Researcher: The target is an ASCH domain-containing protein from Floricoccus, and the binder is a nanobody.

Target sequence: MTLILFILNIRNIHALYGLPDELVKLVVEGKKWATSSYHPAYLYENEELPTNKDVNLITDGAGNPIVIAINTYVIIQPYKEVDEKIAQAEGEGDLSLGYWRSVHQAFFENIAREMGTKFSEDDLVVTEYFKVLKVL

Starting nanobody: QVQLQESGGGLVQAGGSLRLSCAGSGRTFSSLRMAWFRQAPGKEREFVSSISKSGGNTVYRDSVKGRFTIARDNAANAVYLQMNSLKPEDTAVYYCAARRFNVPYSYWGQGTQVTVSS

Computed backbone of the complex, before any changes:
């Protein structure tokens, strides 16, 4: 990992994302170019919000480095306002908003539970659009 | 690479205690949020307890509050679940799981069986 970062002249990785193997494959195949996360978790854990030009290392479910990506756009909006374009960019299932909501509501409810809070459709969602710099 | 291995399961009488251990590998263990899940036959996997990367924040499902205690030892790359006052309803395969910040649980152990007889 460190030697690969040095060869690519990348000094700092903003975030390490461990994704399920299926989702990492979508990124490698160019079918996934956005990811969404739960905004309240950033406040709860005192983590910095992602920004444009952040460079991220994406790993598979076992933690193997697979992709280096750079954020191109970050949008923060209420969960209820996430639309079909974001669902398509996330590349999951049948690409429908309905599929996206079924998966992400469950995901966000788990995070809220771990923070001792309750998920609301008014909660903010952080969506990072990204471009693959290198498949490792 | 993160790998998780549970141990400490077994057969115990109702009212008894067990301590589950989860051994983790990899240098990033201390940056992971850890949880225990369980799955009884014919049922969906359910959340049991979670612990923040530092150990400072813990969460429990209501049915185990006061009976189960989650703890971690980052120097030992380990997470524990102390289970007291066990009930037949606690019978399940218990899984150790880990996630990075703000992503789904991506690292899972193979599970350890806990059986509580009446």
């Amino acid at each position: 990992m460190t030697l690969i970062l040095f060869i690519l002249n990348i000094r700092n990785i903003h975030a390490l994302y461990g994704l399920p193997d299926e989702l990492v494959k979508l990124v490698v195949e160019g079918k996934k170019w956005a990811t969404s996360s739960y905004h309240p978790a950033y406040l709860y854990e005192n983590e910095e919000l992602p920004t444009n030009k952040d460079v991220n290392l994406i790993t598979d479910g076992a933690g193997n480095p697979i992709v280096i990506a750079i954020n191109t756009y970050v949008i923060i909006q209420p969960y209820k306002e996430v639309d079909e374009k974001i669902a398509q960019a996330e590349g999951e299932g049948d690409l429908s908003l309905g599929y996206w909501r079924s998966v992400h509501q469950a995901f966000f409810e788990n995070i809220a539970r771990e923070m001792g809070t309750k998920f609301s459709e008014d909660d903010l969602v952080v969506t990072e659009y990204f471009k693959v710099l290198k498949v490792l | 690479q993160v790998q998780l291995q549970e141990s400490g399961g077994g057969l115990v009488q109702a009212g008894g205690s067990l301590r589950l251990s989860c051994a983790g590998s990899g240098r990033t263990f201390s940056s992971l949020r850890m949880a225990w899940f369980r799955q009884a036959p014919g049922k969906e996997r359910e959340f049991v307890s979670s612990i923040s990367k530092s150990g400072g924040n813990t969460v429990y499902r209501d049915s185990v509050k006061g009976r189960f205690t989650i703890a971690r030892d980052n120097a030992a790359n380990a997470v524990y679940l102390q289970m007291n006052s066990l009930k037949p309803e606690d019978t399940a395969v218990y899984y150790c799981a880990a996630r990075r910040f703000n992503v789904p649980y991506s690292y899972w152990g193979q599970g350890t069986q806990v059986t509580v007889s009446s």

What is the site like?

Modeller: It spans helices, strands and loops, mixing acidic side chains with aromatic and aliphatic ones. All structures and outcomes here are computational predictions, and none has been measured. Numbering is sequential along each chain, not by an antibody scheme.

Researcher: What does R99→M in the binder's CDR3 do?

Modeller: It scores below the starting design. Arginine forms a salt bridge with target E114, whereas the methionine variant cannot be placed reliably. Losing that charge pairing is the likely cost.

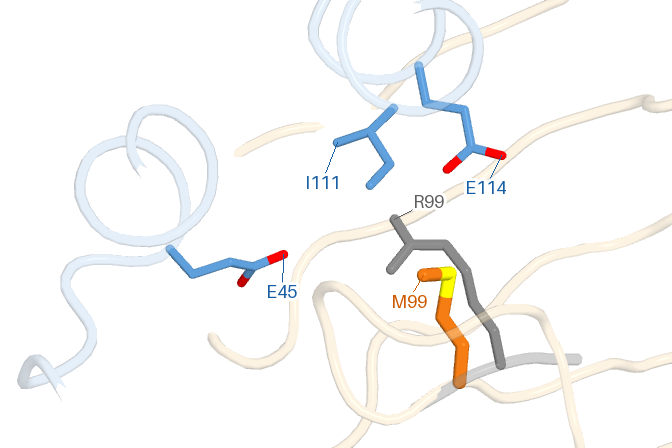
R99→M near target E45, I111 and E114, with the old side chain gray, the new one orange and target residues blue. In every panel, a dashed line is a polar contact in that particular model; only those that persist from model to model count as bonds in the text.

Researcher: And N102→L, in the same loop?

Modeller: This also scores below the start. Asparagine rests against target S37 and Y38 and hydrogen-bonds to the Y38 backbone. Leucine's side chain cannot make that bond, which may be why no dependable pose emerges.

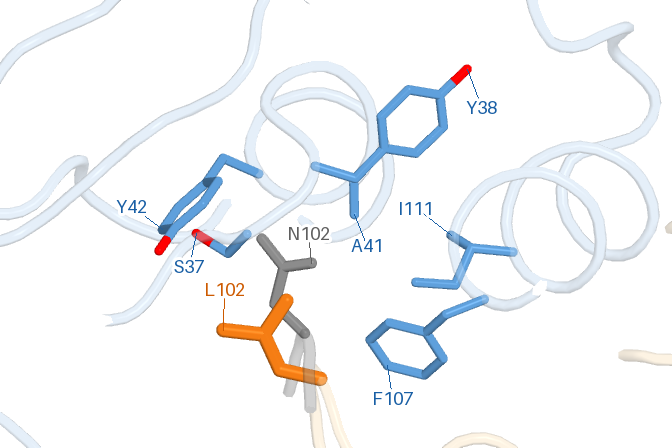
N102→L beside target S37, Y38, A41 and Y42.

Researcher: What about K53→R in CDR2 together with N102→W?

Modeller: The pair falls below the start. Binder K53 pairs with target E47, and arginine keeps the charge, while tryptophan puts a bulky ring where asparagine bonds to target Y38. The new pose is uncertain, and neither change can be blamed alone.

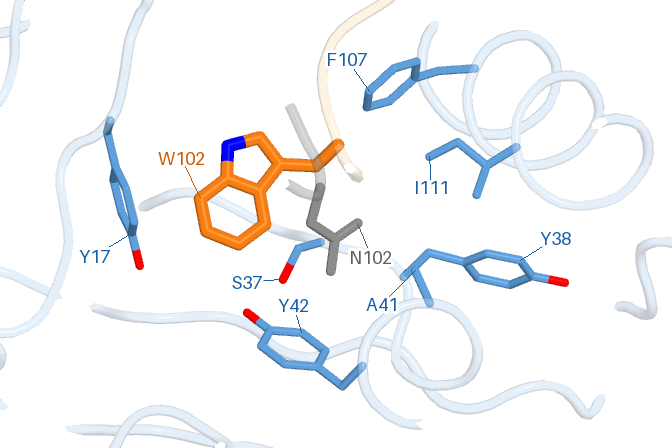
N102→W among target S37, Y38, Y42 and F107.

Researcher: How does V103→Y in CDR3 fare?

Modeller: It scores about level with the start and is not kept. Valine only grazes target G18 and F107. The longer tyrosine reaches target L19, but that contact brings no evident benefit.

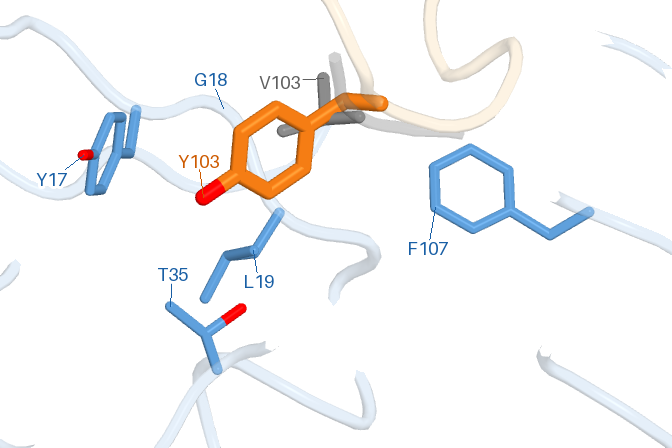
Binder V103→Y near target G18, L19 and F107.

Researcher: And V103→H?

Modeller: Again the score is about the same, so valine stays. Histidine brushes target Y17 and L19 as well as G18 and F107, without settling against any of them.

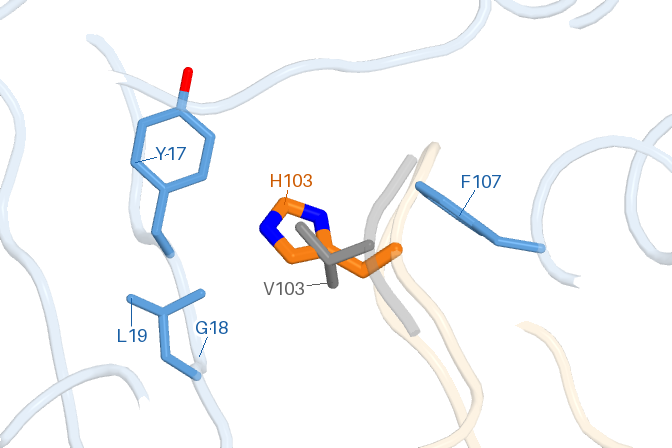
Binder V103→H near target Y17, G18, L19 and F107.

Researcher: Suppose N57→Y in CDR2 comes with F101→Y in CDR3.

Modeller: That variant scores below the start. Binder N57 lies against target Y44, and binder F101 nestles among target A41, Y42, E45 and E47. With both tyrosines there is no trustworthy pose. Either the new ring at 57 or the added hydroxyl at 101 could fit poorly.

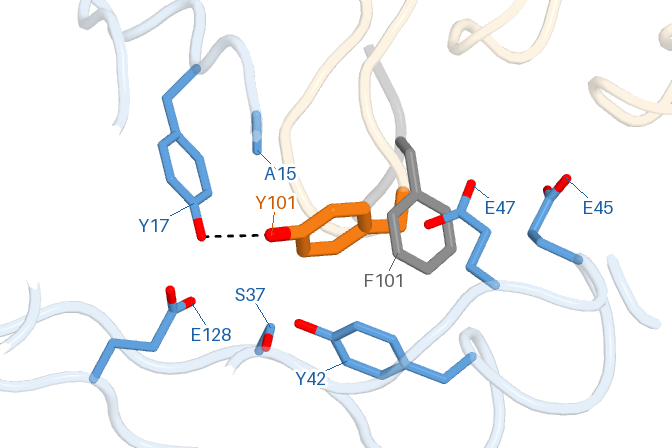
F101→Y among target S37, Y42, E45 and E47.

Researcher: What happens with R33→K in CDR1?

Modeller: It comes in below the start, which remains the running best. Arginine makes salt bridges with target E45 and E47, while lysine leaves the binder's placement unresolved. Both are positive, so arginine's reach or its broad hydrogen-bonding tip probably matters.

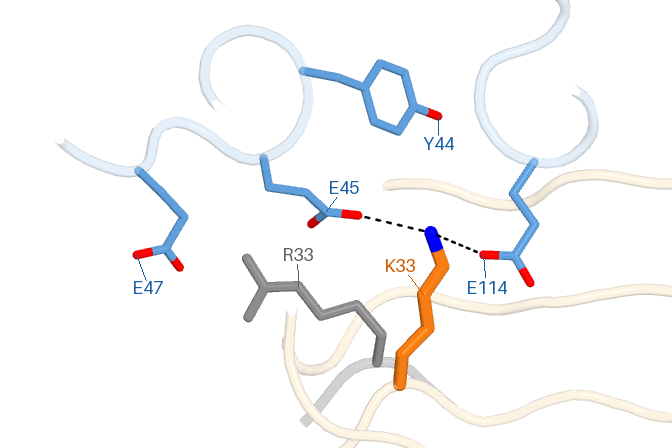
R33→K near target Y44, E45, E47 and E114.

Researcher: And Y105→G in CDR3?

Modeller: This scores above the start and becomes the running best. Tyrosine presses against target E114 and hydrogen-bonds to it, whereas glycine makes no lasting contact. The pose shifts, and binder R33 trades its salt bridges with target E45 and E47 for one with E114. Binder F47 now also touches that glutamate, and binder S50 bonds to its backbone. Removing the ring seems to let other residues gather around it.

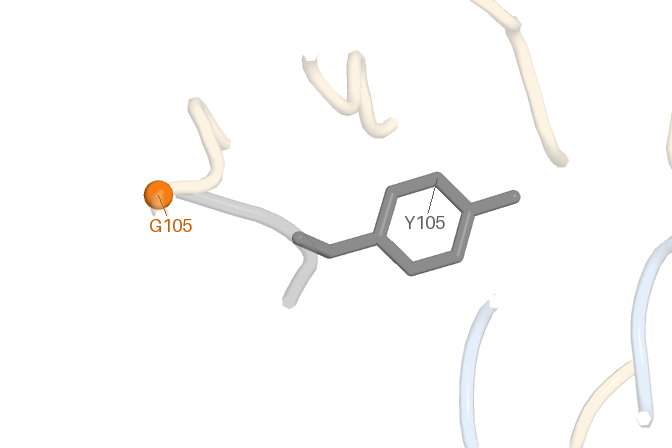
Y105→G, with the old binder laid onto the new pose.

Researcher: With that glycine in place, what does V103→S do?

Modeller: It scores above the running best and is carried forward. In the shifted pose, valine leans on target L19; serine instead hydrogen-bonds to the backbone of target G18. A small hydroxyl may suit this loop backbone, though the tyrosine and histidine variants start from the earlier pose and are not direct comparisons.

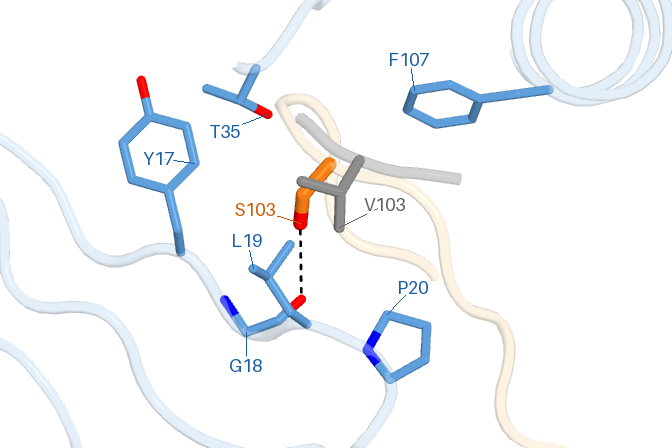
Binder V103→S beside target Y17, G18, L19 and P20.

Researcher: What about S50→D in CDR2?

Modeller: The variant lands far below the running best. Serine sits against target E114 and bonds to its backbone. With aspartate, the binder adopts a different pose in which that residue merely skims target Y17. Repulsion between aspartate and the glutamate plausibly disfavors the previous arrangement.

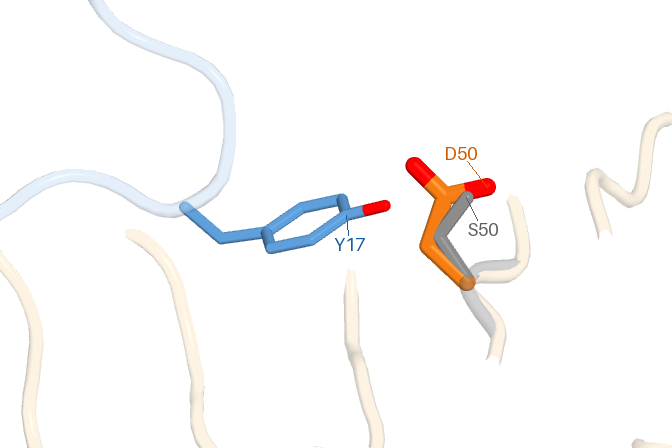
S50→D near target Y17, with the old binder laid onto the new pose.

Researcher: How about K53→R together with Y107→I in CDR3?

Modeller: Together they score above the running best, and both are kept. Arginine retains lysine's salt bridge to target E47 and the backbone hydrogen bond to target E45, while adding a salt bridge to E45 and closer contact with E47. Binder Y107 hardly reaches target G61, and isoleucine has no consistent partner. Binder V2 also gains a backbone bond to that glycine. This variant alone cannot divide the credit.

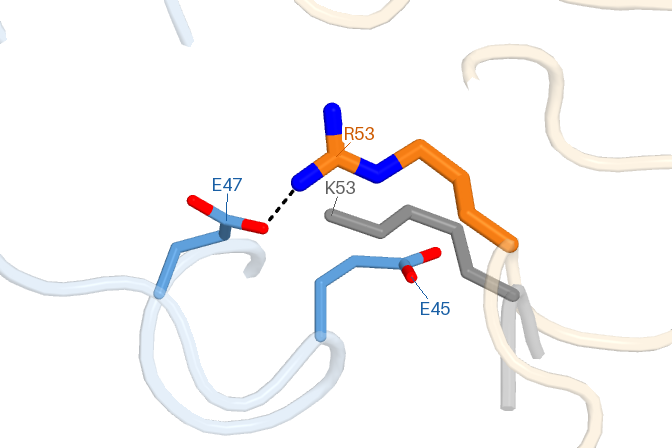
K53→R beside target E45 and E47.

Researcher: What follows from F101→P in CDR3?

Modeller: The score drops far below the running best. Phenylalanine contacts target S37, A41, Y42, E45 and E47, but proline manages only a glancing touch on S37. Binder R53 also loses its salt bridge to target E45, and binder R99 and R100 lose contact with target N110 and L19, respectively. Proline probably both vacates the ring's space and distorts the loop.

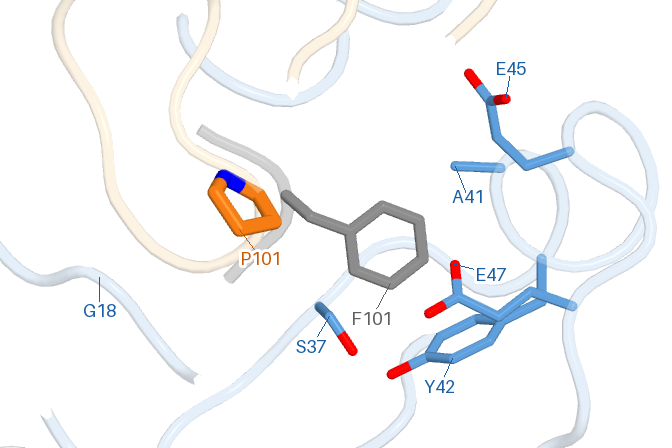
F101→P among target S37, A41, Y42, E45 and E47.

Researcher: And R53→K, leaving the binder's I107 in place?

Modeller: That scores below the running best, so arginine stays. Lysine still pairs with target E47 but lacks the salt bridge to E45, and binder R100 moves from target L19 to G18. This isolates the benefit of arginine, whose forked tip seems better able to engage both glutamates.

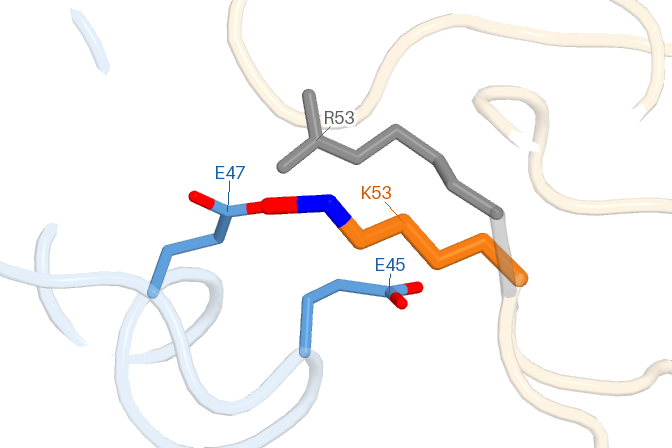
R53→K beside target E45 and E47.

Researcher: What does V59→F in CDR2 give?

Modeller: It roughly ties with the running best and is not adopted. Both side chains lie against target E114, M115 and G116. The patch apparently has room for a ring but offers it no new partner.

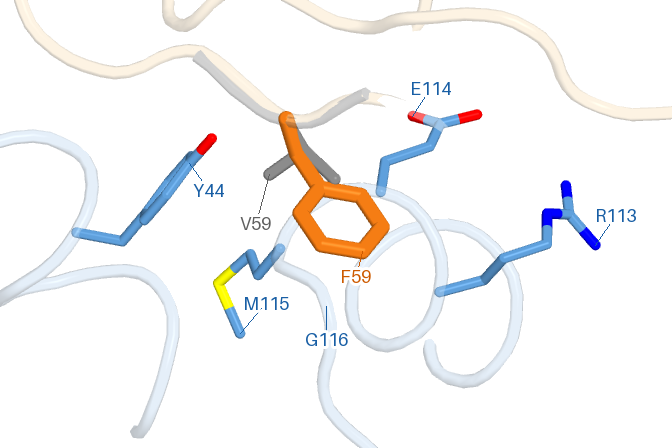
V59→F near target E114, M115 and G116.

Researcher: How do R27→Y in CDR1 and S52→M in CDR2 fare together?

Modeller: They score far below the running best. Binder R27 makes a backbone-to-backbone bond with target A62 and hydrogen-bonds to target N64; tyrosine rests on target L16 instead. Methionine fits against target Y44 and E45, which serine scarcely meets. Although binder S103 regains its bond to target G18, binder N57 and N102 lose hydrogen bonds to target Y44 and T35, and binder P104 leaves target V103. These scattered losses may outweigh the gains, but cannot be assigned to either change.

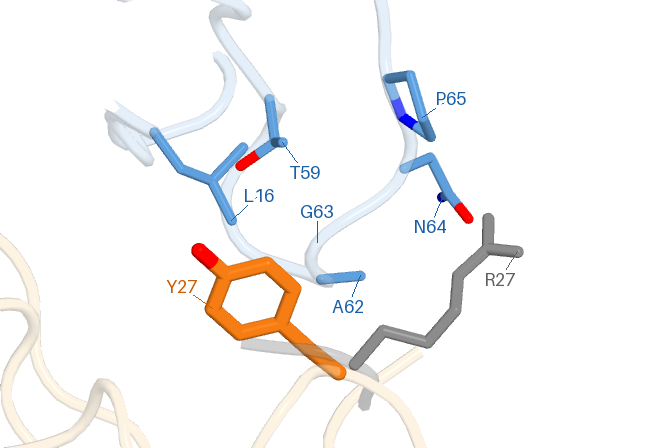
R27→Y near target L16, A62, G63 and N64.

Researcher: And G26→M in CDR1?

Modeller: It scores above the running best and is kept. Glycine only brushes target A62, while methionine settles against it. Binder V2 exchanges its backbone bond to target G61 for close contact with G61 and A62. Added nonpolar contact with this loop may explain the gain.

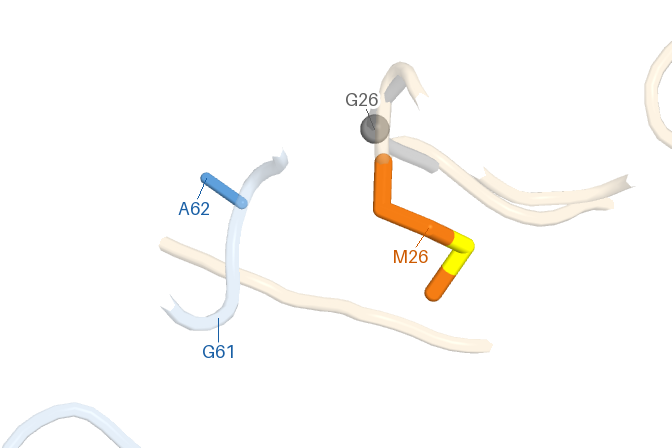
G26→M beside target G61 and A62.

Researcher: Which design is best overall?

Modeller: The one carrying G26→M, K53→R, V103→S, Y105→G and Y107→I. It scores far above the start, and its interface is predicted with confidence.

Final nanobody: QVQLQESGGGLVQAGGSLRLSCAGSMRTFSSLRMAWFRQAPGKEREFVSSISRSGGNTVYRDSVKGRFTIARDNAANAVYLQMNSLKPEDTAVYYCAARRFNSPGSIWGQGTQVTVSS

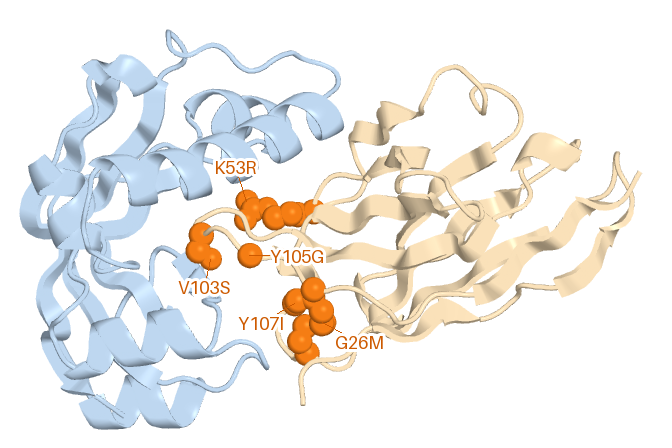
The final complex, with the target pale blue, the binder pale orange and side chains that differ from the start as orange spheres.

Researcher: What does this target want from a binder?

Modeller: The predictions favor arginines facing its glutamates: binder R33 and R99 at target E114, and binder R53 across target E45 and E47. Binder F47, V59 and a small, neutral S50 complete the surroundings of target E114.

In CDR3, they favor phenylalanine at 101 against target A41 and Y42, and asparagine over leucine at 102, while binder P104 rests on target V103, H104 and F107. Glycine is preferred to tyrosine at binder position 105. Serine helps at 103, although in the final model it is binder R100 that bonds to the target G18 backbone. At the target loop around A62, binder M26 supplies nonpolar contact and binder R27 a backbone bond.

On the binder, the predictions argue against an acid at 50, proline at 101, an uncharged side chain at 99 and lysine at 33 or 53. Extra bulk at 59 or 103 brings no predicted gain.